# Side-chain changes in a minibinder against an SMI1/KNR4 family protein

The starting design is a 68-residue minibinder that sits against strands and neighbouring loops of its target, an SMI1/KNR4 family protein from Capnocytophaga. All structures and binding changes described here are computational predictions, not experimental observations.

Target sequence: MIQSIIEKYKDRIAVGTKDFINITWIEQTEKKLGFPLPDSYKEMLLNYEFITVCGVDFKTIVPPEYQEDADIDIYYTYLVNLQNNLFQKDELAFLEMDEETYFFKIEEAGQANEYRVYIRDYMMNEEHLYANNFQEFLEHFFSIILGDDSKKYDKKSN

Starting design: SKVAEELRDIFDGIHMPLADPDDLKQLREYLNDPDVPDEVAVDLFLNIVRYLGIGYAEMLIKKVVKDN

In silico complex, binder last:
């Protein structure tokens, strides 16, 4: 599942592995959001304190005592994005990069455990569906960003 | 010191496969030295995690510094 995808690429990503996120912090975050987090995203949070890919942190949940330095906290990000009119109430950003942002599109009741993932592409000035759920997002995103691009330029000249 | 102890705990919880092994060895030696000045330990650790873009670890270091 999520853990096997992350372990496949563990040679190329930074992760926190010692102090896992407290389940009560996740529950408090869901209460503040007013909707559940995806089960697969929660699986990631419960197994990895943080994940950093190519110098960019996935949004996570920080301990309450660090809230004043909480720019990587997913709920704080949600509030700031709403306050700045950058995203709608049904859009929860979880990975913000210079050229693009990936976000969950919060579904109506009855699609409870997983949300579609959209990309906002600042280079192309467009928004579109990226993956049907967070697990597919990770499989696709890691394959592209961490794949063997050296074969693209060199290996065929042997 | 208490700062170095807290930084060691953070360091032990981070998997950093792309970090230079010599840098990690140097950091580990500094954090285990009872005489290391707190600001030296903090500066060295921040340089490594900032280079790797590990924003969560930077947040924890700021808390450690702020509390001391």

Two binder segments form the interface. In the first, at the end of helix 1 and in the following loop, G13 and H15 pair their backbones with target T17 and V15. Binder H15 also hydrogen-bonds to the backbone of target K10, I14 rests on target F50, and P17 and L18 cover the target's D11 to I13 loop.

In the second, binder I54 lies on target A14, F50 and T52, just before helix 4. From that helix, Y56 settles among target E49, F50, T60, V62, P63 and I72, while binder M59, L60 and K63 meet target Y66.

Each design is made from, and compared with, the best one so far, called the parent. Changed positions always belong to the binder.

## Design 1: G to E at position 55, Y to I at position 56

Predicted binding is improved. Binder E55 keeps the backbone hydrogen bond to target D57 and adds a salt bridge with target K59 and packing against D71 and I72, although D57 and D71 share its negative charge. Binder I56 covers less of the target than tyrosine but retains F50 and I72, and its backbone, like that of binder G53, now bonds to target D57. These additions may outweigh the repulsion and lost packing. Both changes are carried forward.

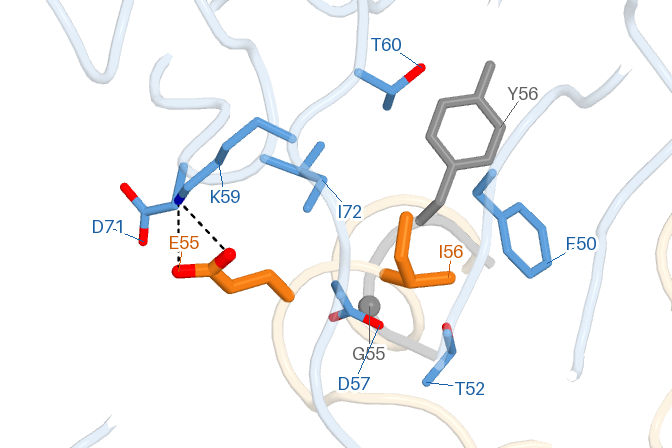
G to E at position 55 and Y to I at position 56, with old side chains gray, new ones orange and target residues, including F50, D57, K59 and I72, blue. Each close-up shows one of several predicted models, with close polar atoms joined by dashes; the text goes by what most predictions agree on, which may be fewer bonds.

## Design 2: L to T at position 52, L to V at position 60, K to V at position 63

Predicted binding is greatly reduced, and the binder cannot be placed reliably. In the parent, L52 touches target F50, K63 forms salt bridges with target D19 and E49, and L60 has no consistent partner. All three replacements are β-branched, a shape helices tend to disfavor, so weakened helices may compound the loss of contacts.

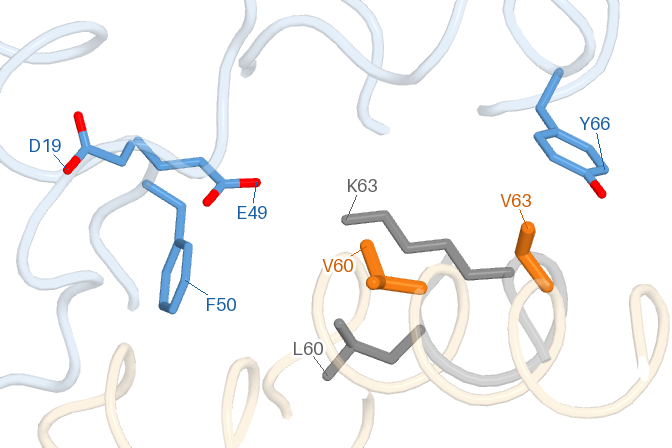
L to V at position 60 and K to V at position 63, with target D19, E49, F50 and Y66.

## Design 3: H to N at position 15, K to A at position 62

This pair reduces predicted binding. Asparagine preserves histidine's hydrogen bonds but not its packing against target V15, and alanine cannot replace lysine's bond to the backbone of target D69. Binder I10 also leaves target K18. A new salt bridge between binder K66 and target D69 apparently does not compensate.

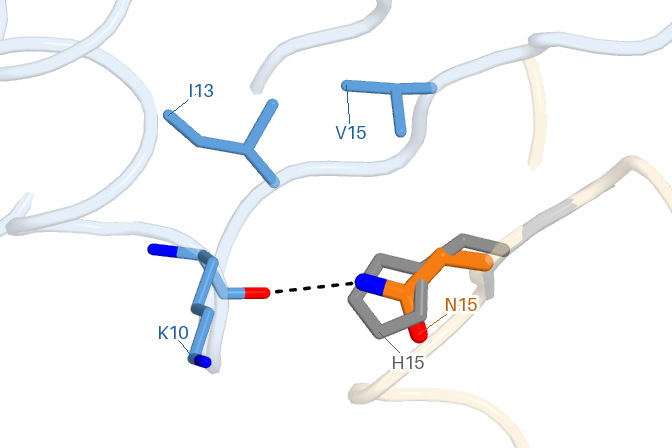
H to N at position 15, with target K10, I13 and V15.

## Design 4: H to M at position 15, P to V at position 17

The result is a large reduction in predicted binding, with no dependable model of the complex. Methionine cannot supply histidine's side-chain hydrogen bond to target K10, and valine lacks the ring that proline lays against target D11, R12 and I13. The binder loop may lose both an anchor and some rigidity.

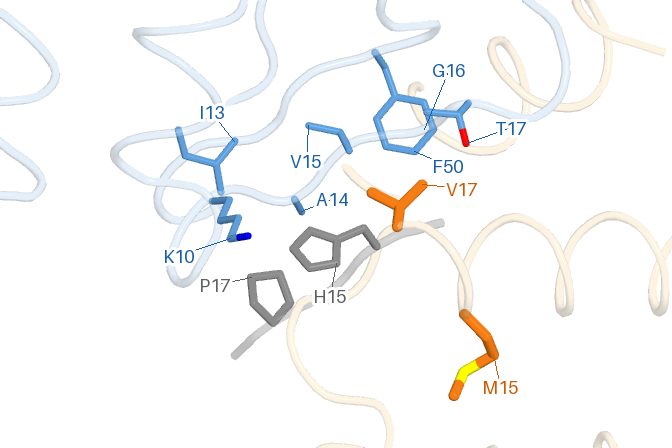
H to M at position 15 and P to V at position 17, overlaid on the parent's pose near target K10, I13 and V15.

## Design 5: I to L at position 10, L to M at position 18

Predicted binding is essentially unchanged, and the parent is kept. Position 10 gives up its contact with target K18, while the side chain at position 18 shifts from target R12 to I13 and A14. These contacts seem to tolerate exchanges between hydrophobic residues of similar size.

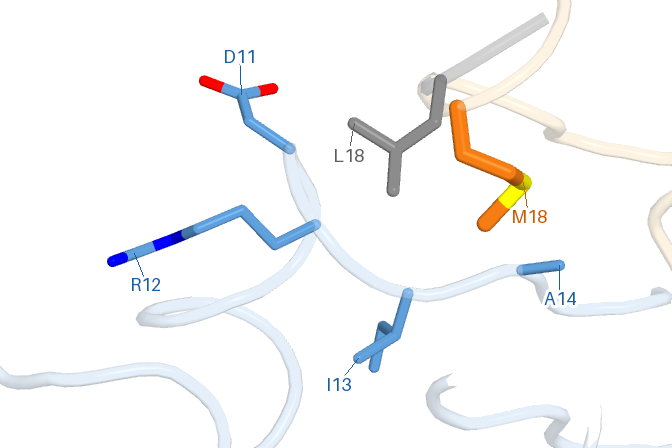
L to M at position 18, with target D11, R12, I13 and A14.

## Design 6: I to F at position 14, L to W at position 18

Predicted binding is sharply reduced. The parent's I14 and L18 lie against target F50 and R12, respectively. Two larger aromatic side chains may crowd the binder loop, but the new complex is too uncertain to show whether either clashes.

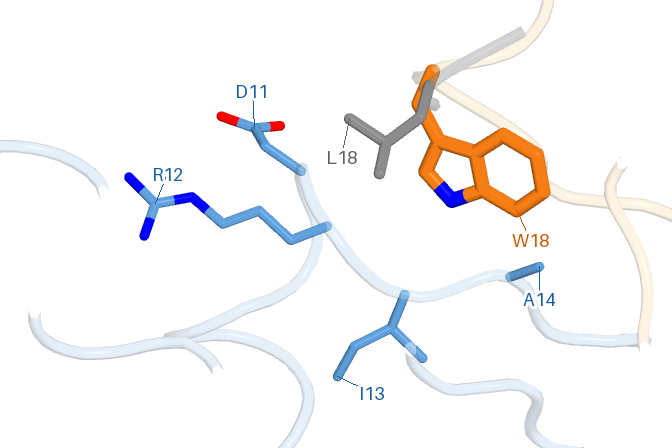
L to W at position 18, beside target D11 through A14.

## Design 7: H to N at position 15, E to D at position 55

Here predicted binding is reduced. Binder N15 again keeps the hydrogen bonds and loses the packing against target V15. Aspartate, one methylene shorter than glutamate, no longer pairs with target K59 yet remains near target D57 and D71, so it probably bears the repulsion without the offsetting attraction. Binder G53 also loses its bond to target D57.

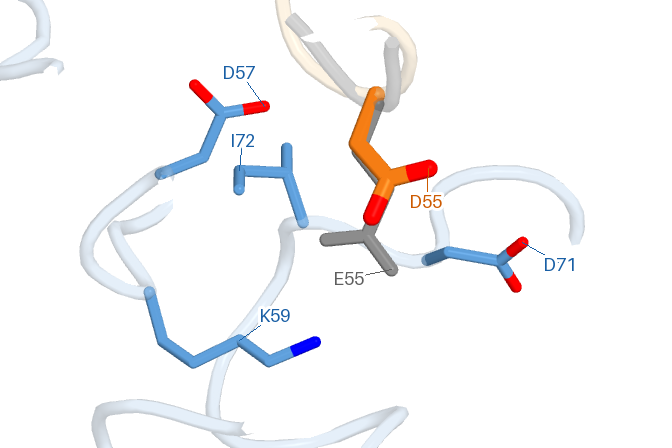
E to D at position 55, with target D57, K59, D71 and I72.

## Design 8: H to R at position 15, L to M at position 52

These changes reduce predicted binding. Arginine stays against target V15 and gains a salt bridge with target E7, but gives up the bond to the target's K10 backbone. Methionine keeps target F50 and adds T52. The missing hydrogen bond, or the lost contact between binder I10 and target K18, may matter more than these gains.

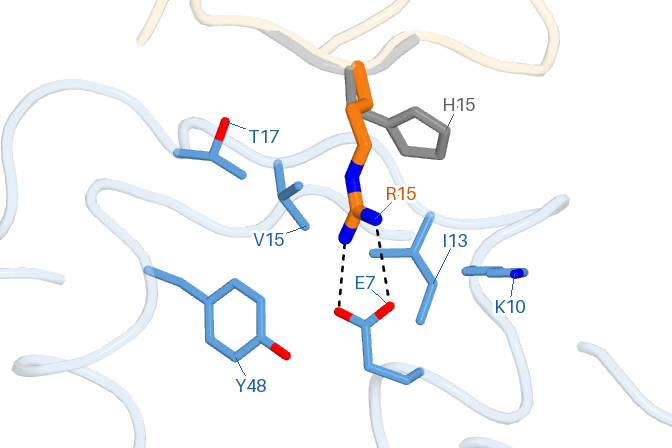
H to R at position 15, with target E7, K10, V15 and T17.

## Design 9: G to P at position 53, K to F at position 63

Predicted binding is strongly reduced, and no clear binding arrangement emerges. The parent's G53 bonds through its backbone to target D57, in a loop that proline could distort, since it restricts backbone angles and has no amide hydrogen. Phenylalanine cannot form lysine's salt bridges with target D19 and E49.

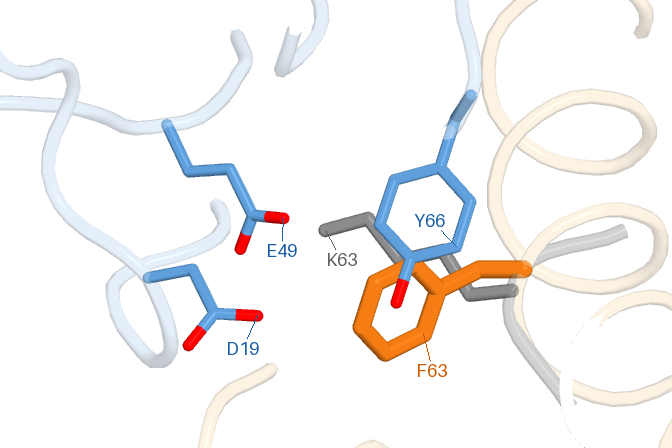
K to F at position 63, overlaid on the parent's pose near target D19, E49 and Y66.

## Design 10: M to Q at position 16, K to R at position 66

Predicted binding is reduced. Position 16 only grazes target A14 with either side chain. Arginine stays against target Y66 but lacks lysine's hydrogen bond to the backbone of target E65. That is the only evident loss, and it may not be the whole explanation.

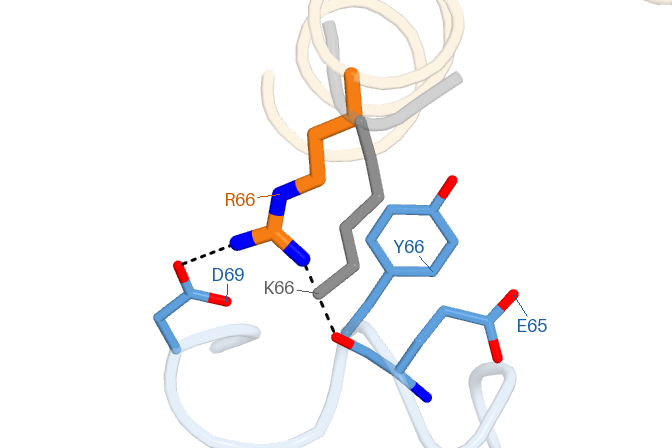
K to R at position 66, with target E65, Y66 and D69.

## Design 11: G to W at position 13, P to S at position 17, K to W at position 66

Together these greatly reduce predicted binding and leave the binder's placement uncertain. Tryptophan adds bulk where glycine pairs with the backbone of target T17, and serine removes the ring lying on target D11 to I13. Position 66 loses the lysine that bonds to target E65. Any of these could contribute.

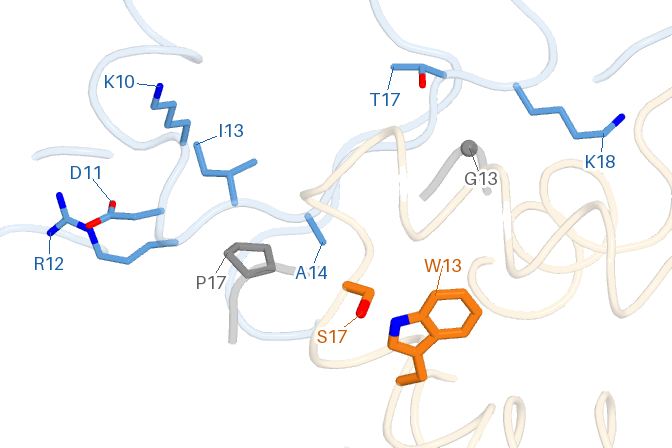
G to W at position 13 and P to S at position 17, overlaid on the parent's pose near target D11, R12, T17 and K18.

## Design 12: G to R at position 13, L to A at position 44, E to G at position 55

The outcome is reduced predicted binding. Binder R13 keeps the bonds to target T17 and reaches target K18, but glycine at position 55 retains only the backbone bond to target D57. Binder K62 and K63 lose their links to target D69 and D19. Position 44 has no consistent target contact before or after, so any effect there is probably on the binder's fold.

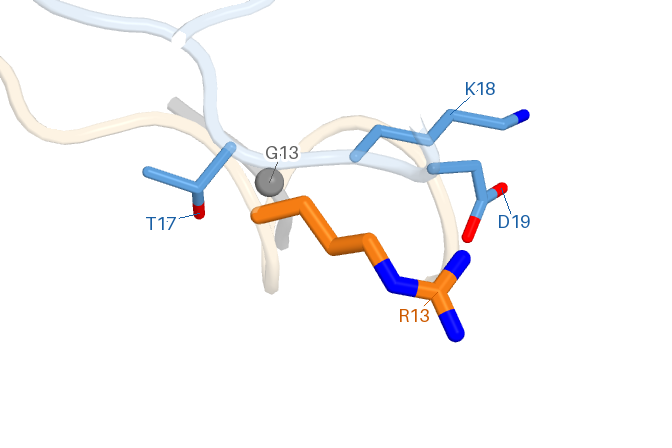
G to R at position 13, with target T17, K18 and D19.

## Design 13: P to H at position 17, L to Y at position 18, K to N at position 62

Predicted binding is reduced. Tyrosine spreads across target R12, I13 and A14, but histidine only brushes the target loop that proline covered, and asparagine loses the bond to target D69. Binder H15 switches its hydrogen bond from target K10 to T17, suggesting that the binder loop sits differently.

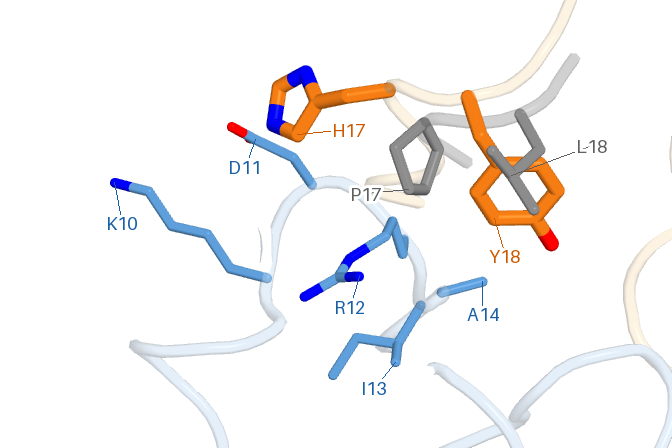
P to H at position 17 and L to Y at position 18, with target K10 through A14.

## Design 14: G to F at position 13, I to Y at position 56

Predicted binding is greatly improved. Phenylalanine trades glycine's hydrogen bonds to target T17 for packing across target G16, T17, K18, E49 and F50. The restored tyrosine reaches target E49 and T60 as well as F50 and I72, and binder I54 returns to target A14, F50 and T52. Fuller coverage around target F50 is a plausible cause, though neither change is tested alone. This design becomes the parent.

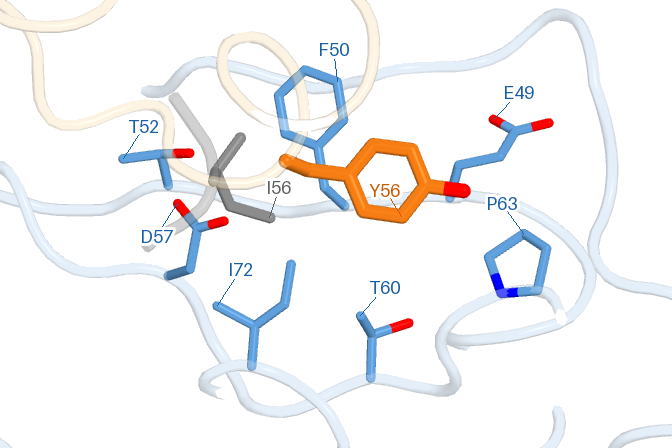
I to Y at position 56, with target E49, F50, D57, T60 and I72.

## Design 15: M to I at position 16, K to T at position 66

A large reduction in predicted binding follows, with no trustworthy bound structure. Threonine cannot keep the salt bridge that this parent's K66 makes with target E68. Binder M16 scarcely reaches target A14, so a branched residue there may act through the shape of the loop.

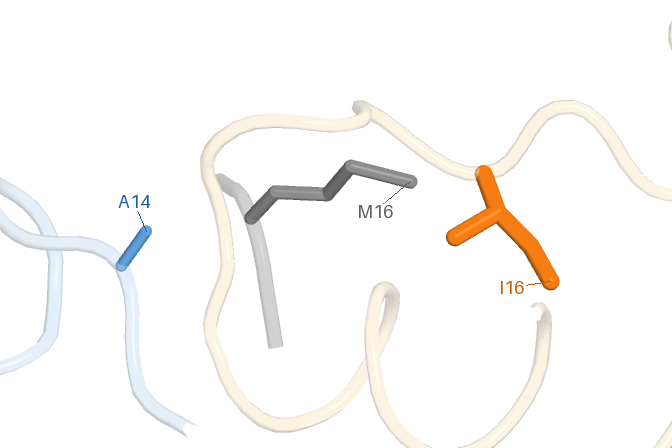
M to I at position 16, overlaid on the parent's pose near target A14.

## Design 16: F to G at position 13, Y to E at position 51, L to M at position 60

This combination improves predicted binding. Glycine gives up phenylalanine's packing and recovers the backbone bonds to target T17. Methionine meets target Y66 as leucine did, and position 51 has no stable target contact as either residue. Elsewhere, binder D9 gains a salt bridge with target K18, and binder M59 reaches target I72. The contacts do not single out a cause. All three changes pass into the new parent.

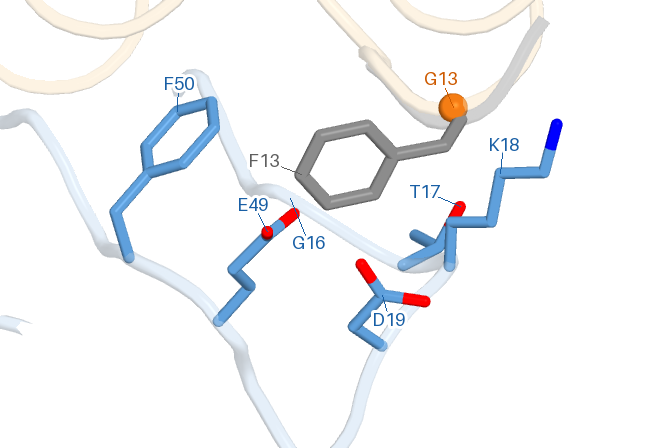
F to G at position 13, with target G16, T17, K18, E49 and F50.

## Design 17: E to G at position 55, M to L at position 60

Predicted binding is about unchanged, so the parent stays. Leucine and methionine both lie against target Y66. Glycine keeps the backbone bond to target D57 and sheds both the packing against target I72 and the like charge near target D71, effects that may cancel. In this parent, E55 has no salt bridge with target K59 to lose.

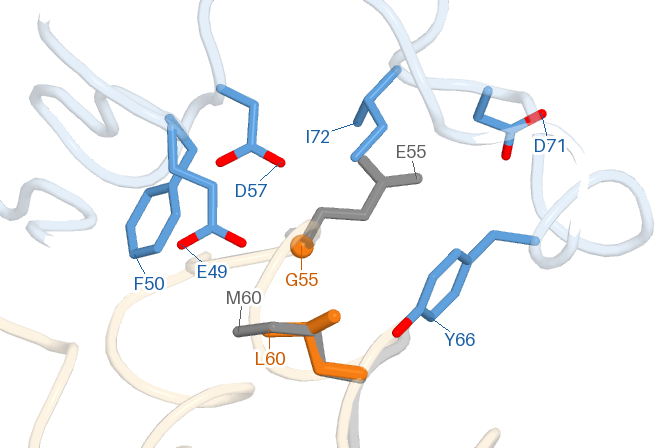
E to G at position 55 and M to L at position 60, with target D57, Y66, D71 and I72.

## Design 18: H to Y at position 15, L to A at position 52, K to H at position 63

Predicted binding is much reduced, and the complex is poorly defined. Tyrosine may be too long to reproduce histidine's bond to target K10. Histidine at position 63 is shorter and less readily charged than the lysine lying along target E65 and Y66. Binder L52 is only at the fringe of this interface, so alanine might instead loosen the binder's own packing.

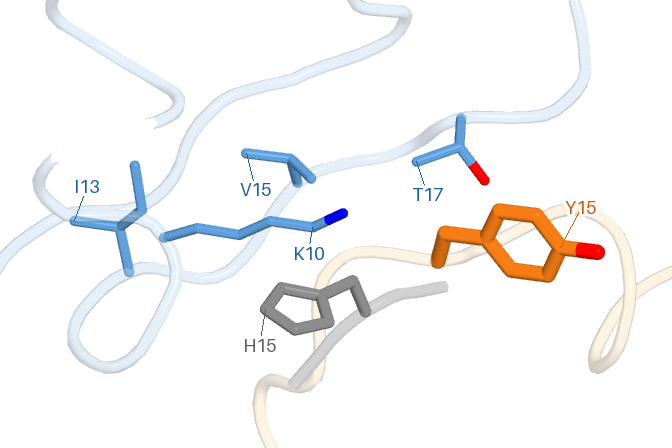
H to Y at position 15, overlaid on the parent's pose near target K10, I13, V15 and T17.

## Design 19: G to K at position 13, E to K at position 55, M to I at position 60

These changes greatly reduce predicted binding. Lysine adds bulk and positive charge at position 13, near target T17 and K18, and isoleucine puts a β-branched residue in helix 4 opposite target Y66. Lysine at position 55 might be expected to suit target D57 and D71, and without a reliable structure the cause remains open.

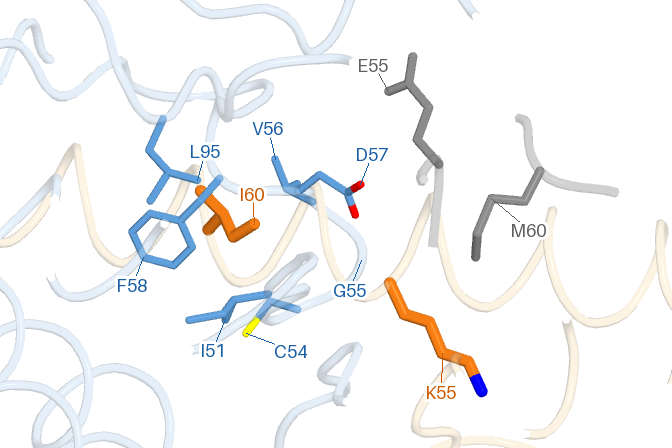
E to K at position 55 and M to I at position 60, overlaid on the parent's pose with target G55, V56, D57 and F58.

## The final design

Design 16 is the best overall, with predicted binding greatly improved over the starting design.

Final sequence: SKVAEELRDIFDGIHMPLADPDDLKQLREYLNDPDVPDEVAVDLFLNIVRELGIEYAEMMIKKVVKDN

Its net changes are Y to E at position 51, G to E at position 55 and L to M at position 60. Design 17 fares about as well while differing from the start only at position 51. This points indirectly to binder E51 as an important contributor, although no direct target contact explains its effect.

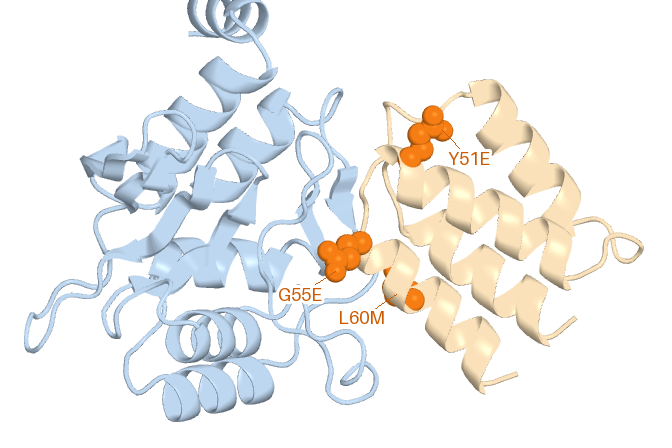
The final complex, with the target pale blue, the binder pale orange and side chains that differ from the start as orange spheres.

## What the target wants from a binder

The predictions favor a binder that pairs its backbone with target V15 and T17 and surrounds target F50 with hydrophobic side chains, here binder I14, I54 and Y56. In the binder loop, they favor histidine at position 15, which both packs and hydrogen-bonds, and proline at position 17. Position 13 can use glycine for backbone bonding or phenylalanine for packing, and position 18 accepts leucine or methionine.

On binder helix 4, tyrosine at position 56 covers more of the target than isoleucine. Methionine at position 59 and leucine or methionine at position 60 suit target Y66, while lysines at positions 63 and 66 complement the nearby acidic surface. Glutamate appears favored at position 51, and in the final design position 55 accepts glutamate or glycine.

The predictions disfavor designs that replace binder H15, P17, L52 or the lysines at positions 62, 63 and 66, put aromatics at position 18, or place β-branched residues at position 60. Because these changes all come in combinations, each caution is an inference and not an isolated effect.